Designing an antibody against a plant D-aminoacyl-tRNA deacylase

The antibody covers a helical stretch of D-aminoacyl-tRNA deacylase from Euphyllophyta, along with the loops beside it. This surface mixes exposed charges with aromatic and aliphatic patches.

The target sequence: MRAVVQRVLSASVEVEGRIVSEIGAGILVLVGIHDSDVEADADYICRKVLNMRLFPNEQSGKAWDHSVMQRKFGVLLVSQFTLYGILKGNKPDFHAAMSPDQAKTFYALLVEKFRESYAADLVKGNAKTWF

The starting antibody Fv: VH: EVQLQQSGPELVQPGASVKISCKTSGYDFTDLTIHWVKQSHGKSLEWIGGIWPLTDKTSYKQSFKDKATLTVDKSSSTAYMELNSLTSEDSAVYYCATNHFLYWGQGTLVTVSA VL: DILLTQSPAILSVSPGERVSFSCRASQSVRFVVHWFQQRINGSPRLLIEYAKKLESGIPSRFSGSGSGTDFTLTINSVESEDIADYYCQQVYRNPTTFGSGTKLEIK

Predicted starting complex, target first:
Amino acid sequence: MRAVVQRVLSASVEVEGRIVSEIGAGILVLVGIHDSDVEADADYICRKVLNMRLFPNEQSGKAWDHSVMQRKFGVLLVSQFTLYGILKGNKPDFHAAMSPDQAKTFYALLVEKFRESYAADLVKGNAKTWF
Amino acid sequence: EVQLQQSGPELVQPGASVKISCKTSGYDFTDLTIHWVKQSHGKSLEWIGGIWPLTDKTSYKQSFKDKATLTVDKSSSTAYMELNSLTSEDSAVYYCATNHFLYWGQGTLVTVSA
Amino acid sequence: DILLTQSPAILSVSPGERVSFSCRASQSVRFVVHWFQQRINGSPRLLIEYAKKLESGIPSRFSGSGSGTDFTLTINSVESEDIADYYCQQVYRNPTTFGSGTKLEIK
Repeated sequence: MRAVVQRVLSASVEVEGRIVSEIGAGILVLVGIHDSDVEADADYICRKVLNMRLFPNEQSGKAWDHSVMQRKFGVLLVSQFTLYGILKGNKPDFHAAMSPDQAKTFYALLVEKFRESYAADLVKGNAKTWF
Repeated sequence: EVQLQQSGPELVQPGASVKISCKTSGYDFTDLTIHWVKQSHGKSLEWIGGIWPLTDKTSYKQSFKDKATLTVDKSSSTAYMELNSLTSEDSAVYYCATNHFLYWGQGTLVTVSA
Repeated sequence: DILLTQSPAILSVSPGERVSFSCRASQSVRFVVHWFQQRINGSPRLLIEYAKKLESGIPSRFSGSGSGTDFTLTINSVESEDIADYYCQQVYRNPTTFGSGTKLEIK
């Protein structure tokens, strides 16, 4: 499992002209799910992402000191299977990515794990954006 | 609109093989896993396996690993299931399904006659 | 493999009654259970995904509940078009498995 984590002032996912998920200040998490991933991999990624020190300490001014949870910011989870893309010449190969149906289920379980570990109203993820 | 069109009914002898087709339309064929499901008369649904056309990766229920072979033809957006060494216990309706079992074919009746 | 046991095998009710279908898993499947309707000579139709999420185009009289090992599909007021077989499915562990089914009969 791979995650790309970005600090944002806001982020949204739009499908067919409609916003289906959005957050204000927080983190955008692009998640690639590997064919061999298991629940322990979801546990690890959830713990690391939620505790990663990405935000300044407002009192001390120290950079990279607070987690998203300490700042009570939003988390937007987006599944991105192309994070396991490998180029063979100019042609992408996705043999390492989990299949769409299994990955949809894994993503739903991952979103729930984030919600249980942090706050349900601050974690956004929408299975309708999955293909 | 997503559609899955299966080949017609098959009447086959014990020990023979049969190959069922599932032609898809209305979406990019490589985006979704194609699943195959068995339903014996008056019984529940049993998952056979799935194939992801983008990667040709397959998965099978253990009891079907030596019975079923899943393939795809990307040029025709068609999935295939071959059943070998047929017995009367293989007589059933066989479905293809995609998009996490949201879309289903009409079913293909396979009858293995004595 | 995770066994899904549905009970009863047959439900017989009058139009307008509330009916509930039970699905029990042999081990926890969290919330990852789907429900299907299958009318005579028809293909399975997805009603509910993830225990309680109503699929688009399914009437609001259908609802789902439960988690872990015990799941329920409910029809609040049965209509004649609801005559069908009903199946639960778990997609938590490979291989995905279906329940034994419950037949709904009217009267």

Every structure and outcome here is a computed prediction, with no experiment behind it. Numbering runs sequentially along each chain, and residues without a heavy-chain or light-chain label belong to the target.

The first design makes heavy-chain D31L/L32H, where both old residues graze target P100 and F131. The pair is computed to be favorable and gives us the working design. The new leucine rests against F81, and heavy-chain T33 gains a hydrogen bond to D101. Leucine plausibly suits an aromatic neighbor better than aspartate, though neither replacement is tested alone.

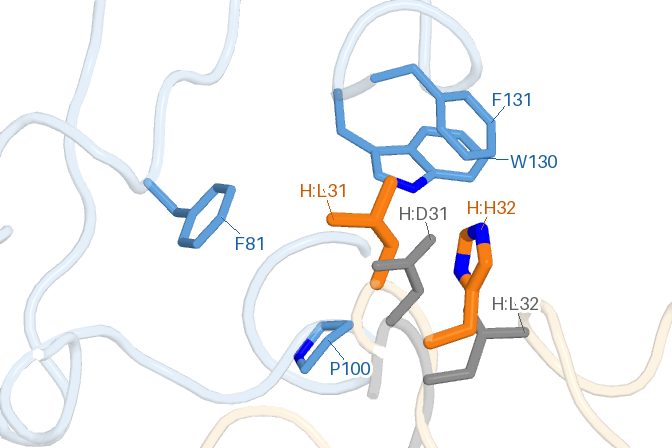
Heavy-chain D31L/L32H near target F81, P100, W130 and F131, with old side chains gray, new ones orange and target residues blue. The close-ups each come from a single predicted structure, whose polar contacts are dashed; the text follows the consensus of the predictions, so the two can differ.

Next come heavy-chain L31S/W52Y and light-chain F31G. The leucine touches F81, the tryptophan spans F81, A97, S99 and P100, and the phenylalanine covers A108, L109 and E112. The result is computed to be strongly unfavorable, with no reliable placement of the antibody. Shrinking all three probably removes too much nonpolar surface.

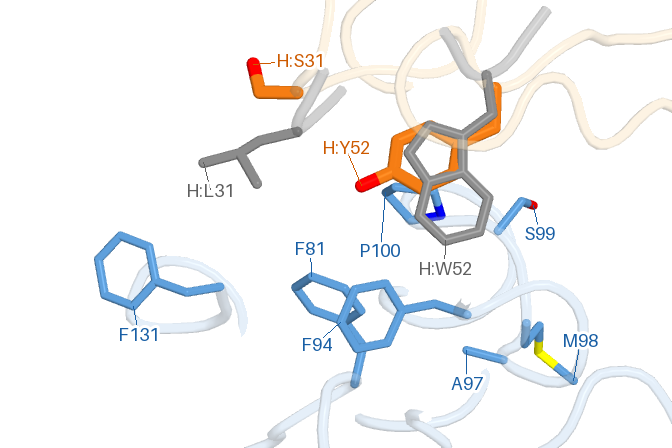
Heavy-chain W52Y/L31S beside target F81, F94 and A97 through P100.

Heavy-chain L31G/T55V and light-chain R30Y replace residues touching F81, F94 and L109, respectively. This is computed to be neutral, so the working design stays. Valine adds contact with H95 and tyrosine hydrogen-bonds to E39, while glycine gives up F81. Gains and losses may cancel.

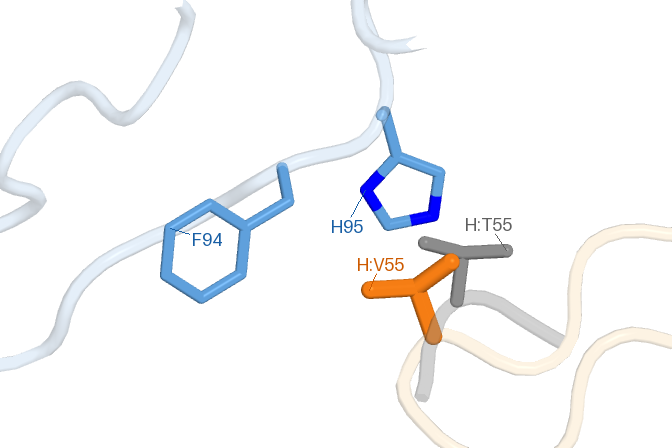
Heavy-chain T55V with target F94 and H95.

Another design combines heavy-chain H100F with light-chain R30F/E49D. The histidine hydrogen-bonds to D101 amid P100, K104 and W130, the arginine touches L109, and the glutamate pairs with K104. The set is computed to be neutral and is left behind. The phenylalanines keep most of the packing, but the histidine's hydrogen bond and the salt bridge disappear, so neither seems essential here.

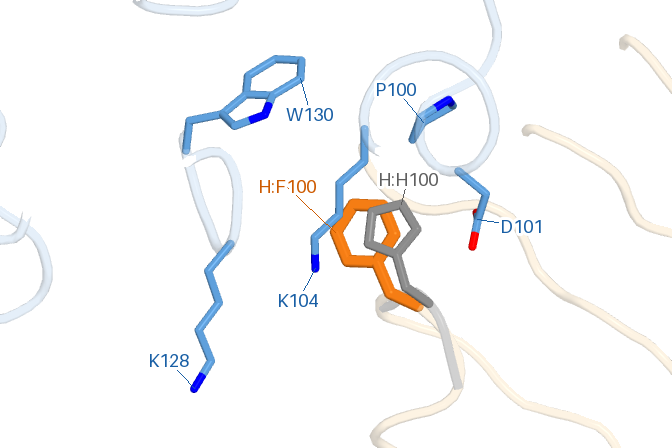
Heavy-chain H100F among target P100, D101, K104, K128 and W130.

Heavy-chain W52D changes the tryptophan over F81 and P100, while light-chain R30N/Y50A changes residues against L109, K104 and A108. Together they are computed to be strongly unfavorable, and no convincing complex forms. A small charged side chain is probably a poor substitute for the broad ring.

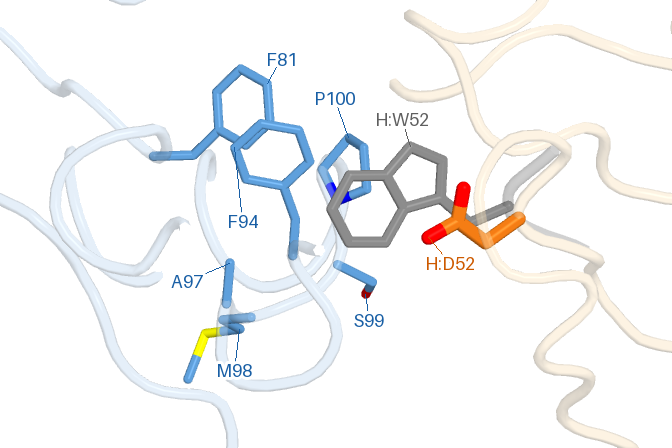
Heavy-chain W52D, laid onto the earlier design's pose, near target F81, F94 and A97 through P100.

Heavy-chain L54F replaces a leucine touching F81 and F94, and light-chain N94V an asparagine that brushes Q102. This pair is computed to be highly unfavorable, leaving the antibody's position uncertain. The larger ring may crowd the target's phenylalanines, though the valine could also contribute.

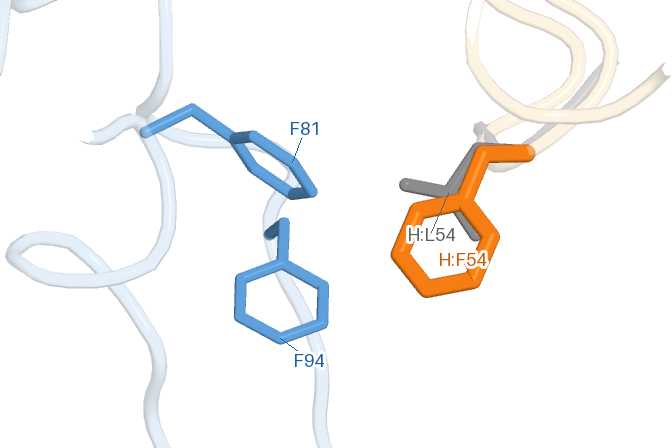
Heavy-chain L54F with target F81 and F94.

Heavy-chain T33M alters a hydrogen-bond partner of D101, and light-chain S56P a residue with no lasting target contact. The outcome is computed to be strongly unfavorable. Methionine lies against S99, P100 and D101, but heavy-chain contacts with F94 and the A97 backbone vanish. Its length may push the neighboring loop away.

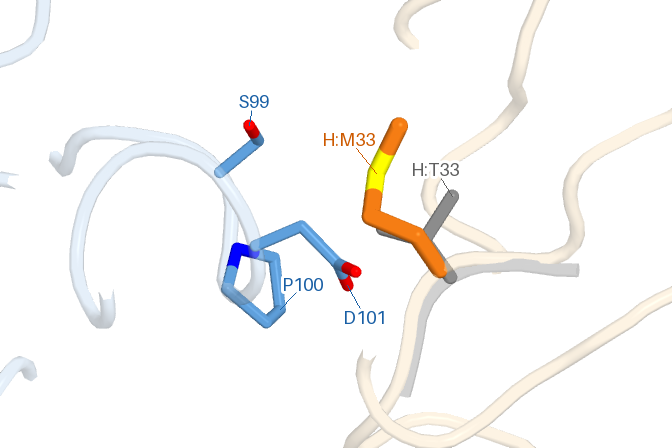
Heavy-chain T33M beside target S99, P100 and D101.

Heavy-chain T33W/K57L changes the same threonine, plus a lysine that pairs with D35 and hydrogen-bonds to the H95 and A97 backbone. It is computed to be very unfavorable, with no dependable binding geometry. Tryptophan may be too bulky, and leucine cannot supply the lysine's polar bonds.

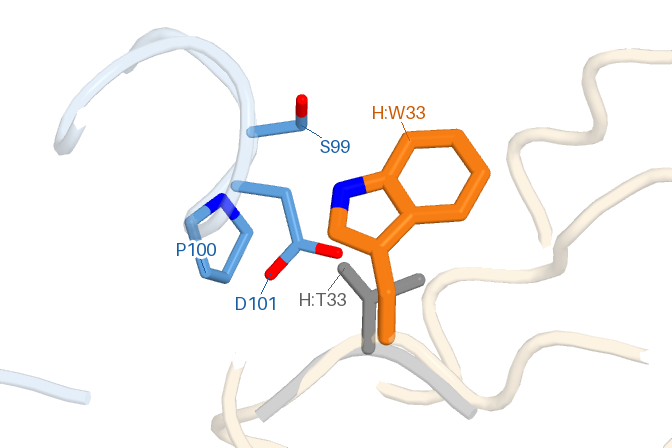
Heavy-chain T33W beside target S99, P100 and D101.

In heavy-chain T33V/L102E, the threonine again starts out bonded to D101, while the leucine has no steady partner. This design is computed to be favorable and becomes the working design. Valine nestles against P100 and D101, glutamate forms a salt bridge with K104, and heavy-chain N99 now hydrogen-bonds to the P100 and D101 backbone. Keeping threonine's compact shape while adding a complementary charge is a plausible explanation.

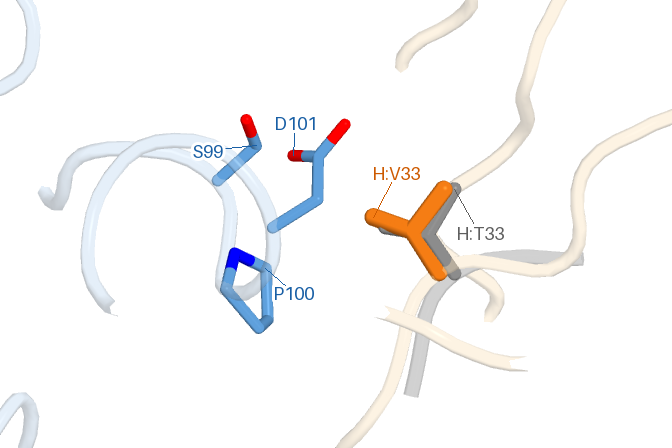
Heavy-chain T33V beside target S99, P100 and D101.

Heavy-chain H35Q/H100Q comes with light-chain N94F. Both histidines touch D101, the second also reaching K104 and T105, and the asparagine skims Q102. The combination is computed to be favorable, and all three replacements enter the working design. Heavy-chain Q35 gains a hydrogen bond to D101, heavy-chain Q100 keeps those to T105 and the D101 backbone, and the phenylalanine remains peripheral. Flexible amides may fit this polar spot better than rings.

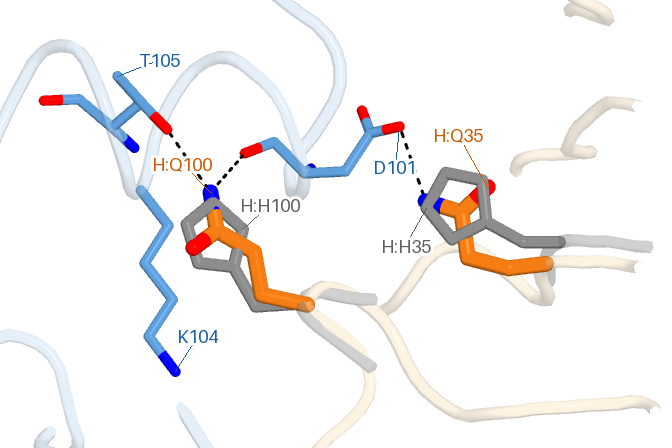
Heavy-chain H100Q/H35Q with target D101, K104 and T105.

Heavy-chain Y27S/W52I replaces a tyrosine against F131 and the tryptophan over F81 and P100. The change is computed to be strongly unfavorable, and the antibody finds no clear position. Losing both aromatic faces is the likely cause.

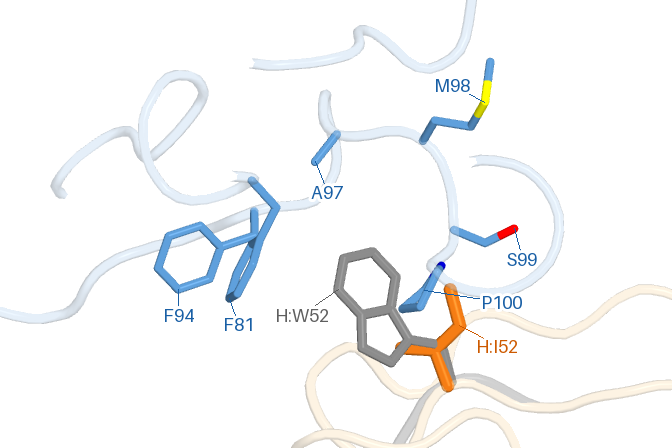
Heavy-chain W52I, laid onto the earlier design's pose, near target F81, F94 and A97 through P100.

With heavy-chain V33P/T55S/N99S, the old residues are the valine against P100 and D101, the threonine against F94, and the asparagine bonded to the target backbone. This is computed to be highly unfavorable, with no trustworthy complex. Proline may distort its loop, and serine may be too short to replace asparagine.

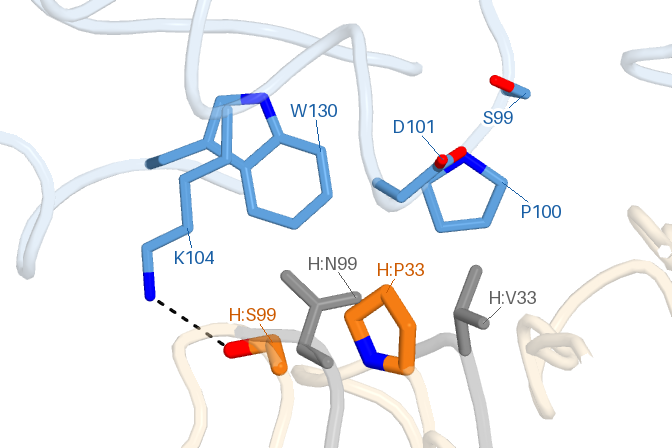
Heavy-chain N99S/V33P among target S99, P100, D101, K104 and W130.

Heavy-chain T55V/E102A changes residues touching F94 and K104, and light-chain K53E one with no regular contact. The design is computed to be unfavorable. Valine again reaches H95, but the K104 salt bridge goes, as does heavy-chain N99's hold on P100. Since this valine appeared in a neutral design, the charge changes are the likelier cause.

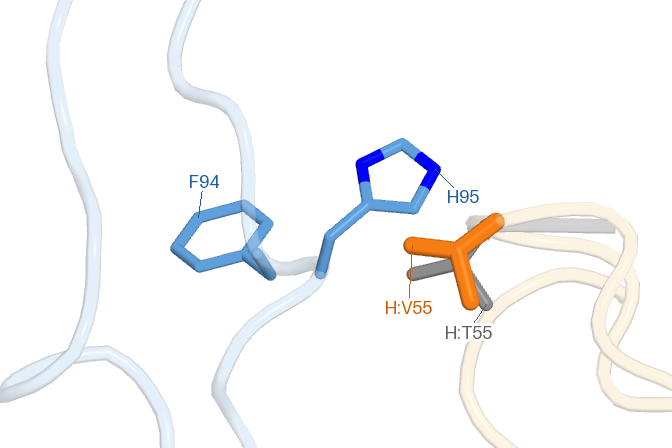
Heavy-chain T55V with target F94 and H95.

Heavy-chain W52I/N99K alters two residues that meet P100, the tryptophan by packing and the asparagine by hydrogen bonding as well. The pair is computed to be strongly unfavorable and yields no credible arrangement. Isoleucine probably covers too little, while lysine may not fit against the backbone.

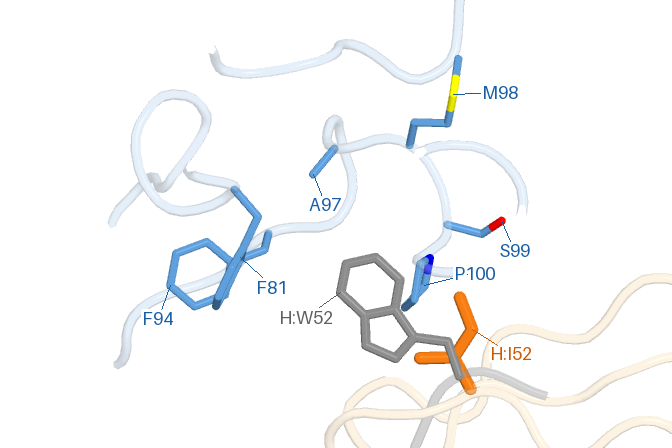
Heavy-chain W52I near target F81, F94 and A97 through P100.

Heavy-chain W52Y revisits the tryptophan spanning F81 to P100, alongside light-chain V91A, where the valine's backbone hydrogen-bonds to T105. This is computed to be unfavorable. Tyrosine keeps S99 and P100 but loses F81 and A97, and alanine only grazes T105. A single ring seems too small to bridge the patch.

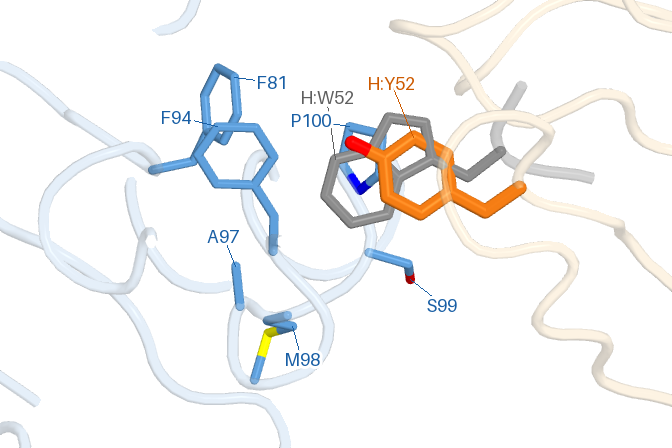
Heavy-chain W52Y near target F81, F94 and A97 through P100.

Heavy-chain L54H and light-chain V91P/Y92A replace the leucine against F81 and F94, the valine bonded to T105, and a tyrosine against L109. Their combined effect is computed to be unfavorable. Histidine keeps F94 and bonds to its backbone but loses F81, while both light-chain replacements merely brush T105. The lost packing probably outweighs the added polar contact.

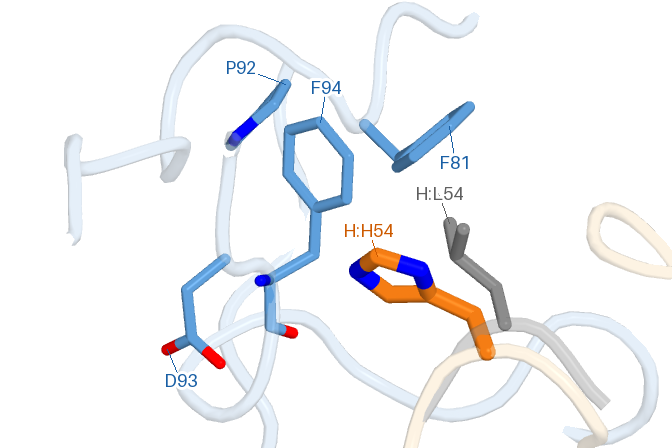
Heavy-chain L54H with target F81, P92, D93 and F94.

Heavy-chain V33H changes the valine against P100 and D101, and light-chain R30N/Y50F changes residues touching L109, A108 and A127. The set is computed to be strongly unfavorable. Asparagine keeps L109 and phenylalanine shifts toward K104 and T105. Histidine hydrogen-bonds to S99, but heavy-chain Q35 loses its bond to D101 and heavy-chain N99 releases P100, again suggesting crowding at heavy-chain position 33.

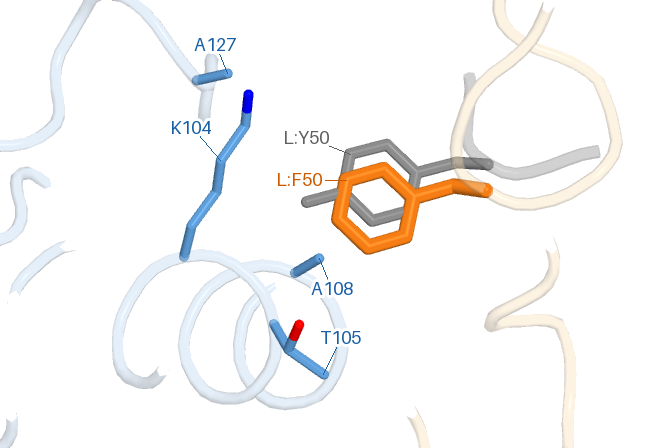
Light-chain Y50F among target K104, T105, A108 and A127.

The best design overall carries heavy-chain D31L/L32H/T33V/H35Q/H100Q/L102E and light-chain N94F. It is computed to be far more favorable than the start, with a confidently predicted interface.

Its sequence: VH: EVQLQQSGPELVQPGASVKISCKTSGYDFTLHVIQWVKQSHGKSLEWIGGIWPLTDKTSYKQSFKDKATLTVDKSSSTAYMELNSLTSEDSAVYYCATNQFEYWGQGTLVTVSA VL: DILLTQSPAILSVSPGERVSFSCRASQSVRFVVHWFQQRINGSPRLLIEYAKKLESGIPSRFSGSGSGTDFTLTINSVESEDIADYYCQQVYRFPTTFGSGTKLEIK

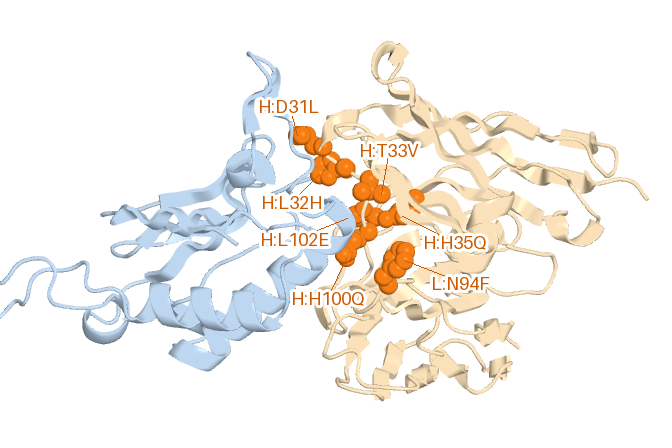
The final complex, with the target pale blue, the antibody pale orange and side chains that differ from the start as orange spheres.

The predictions favor a close, polar fit around target P100, D101 and T105: a small branched residue at heavy-chain 33 and amides at heavy-chain 35, 99 and 100. They also favor opposite charges, with heavy-chain E102 facing K104 and heavy-chain K57 facing D35. The nonpolar patches suit heavy-chain W52 and L54 around F81, heavy-chain Y27 against F131, and light-chain F31 and Y92 against L109, while light-chain position 30 accepts arginine or an aromatic ring.

Most replacements come in groups, so individual blame is uncertain. Still, the predictions argue against long side chains, rings or proline at heavy-chain 33, against rings at heavy-chain 54, and against anything smaller than tryptophan at heavy-chain 52.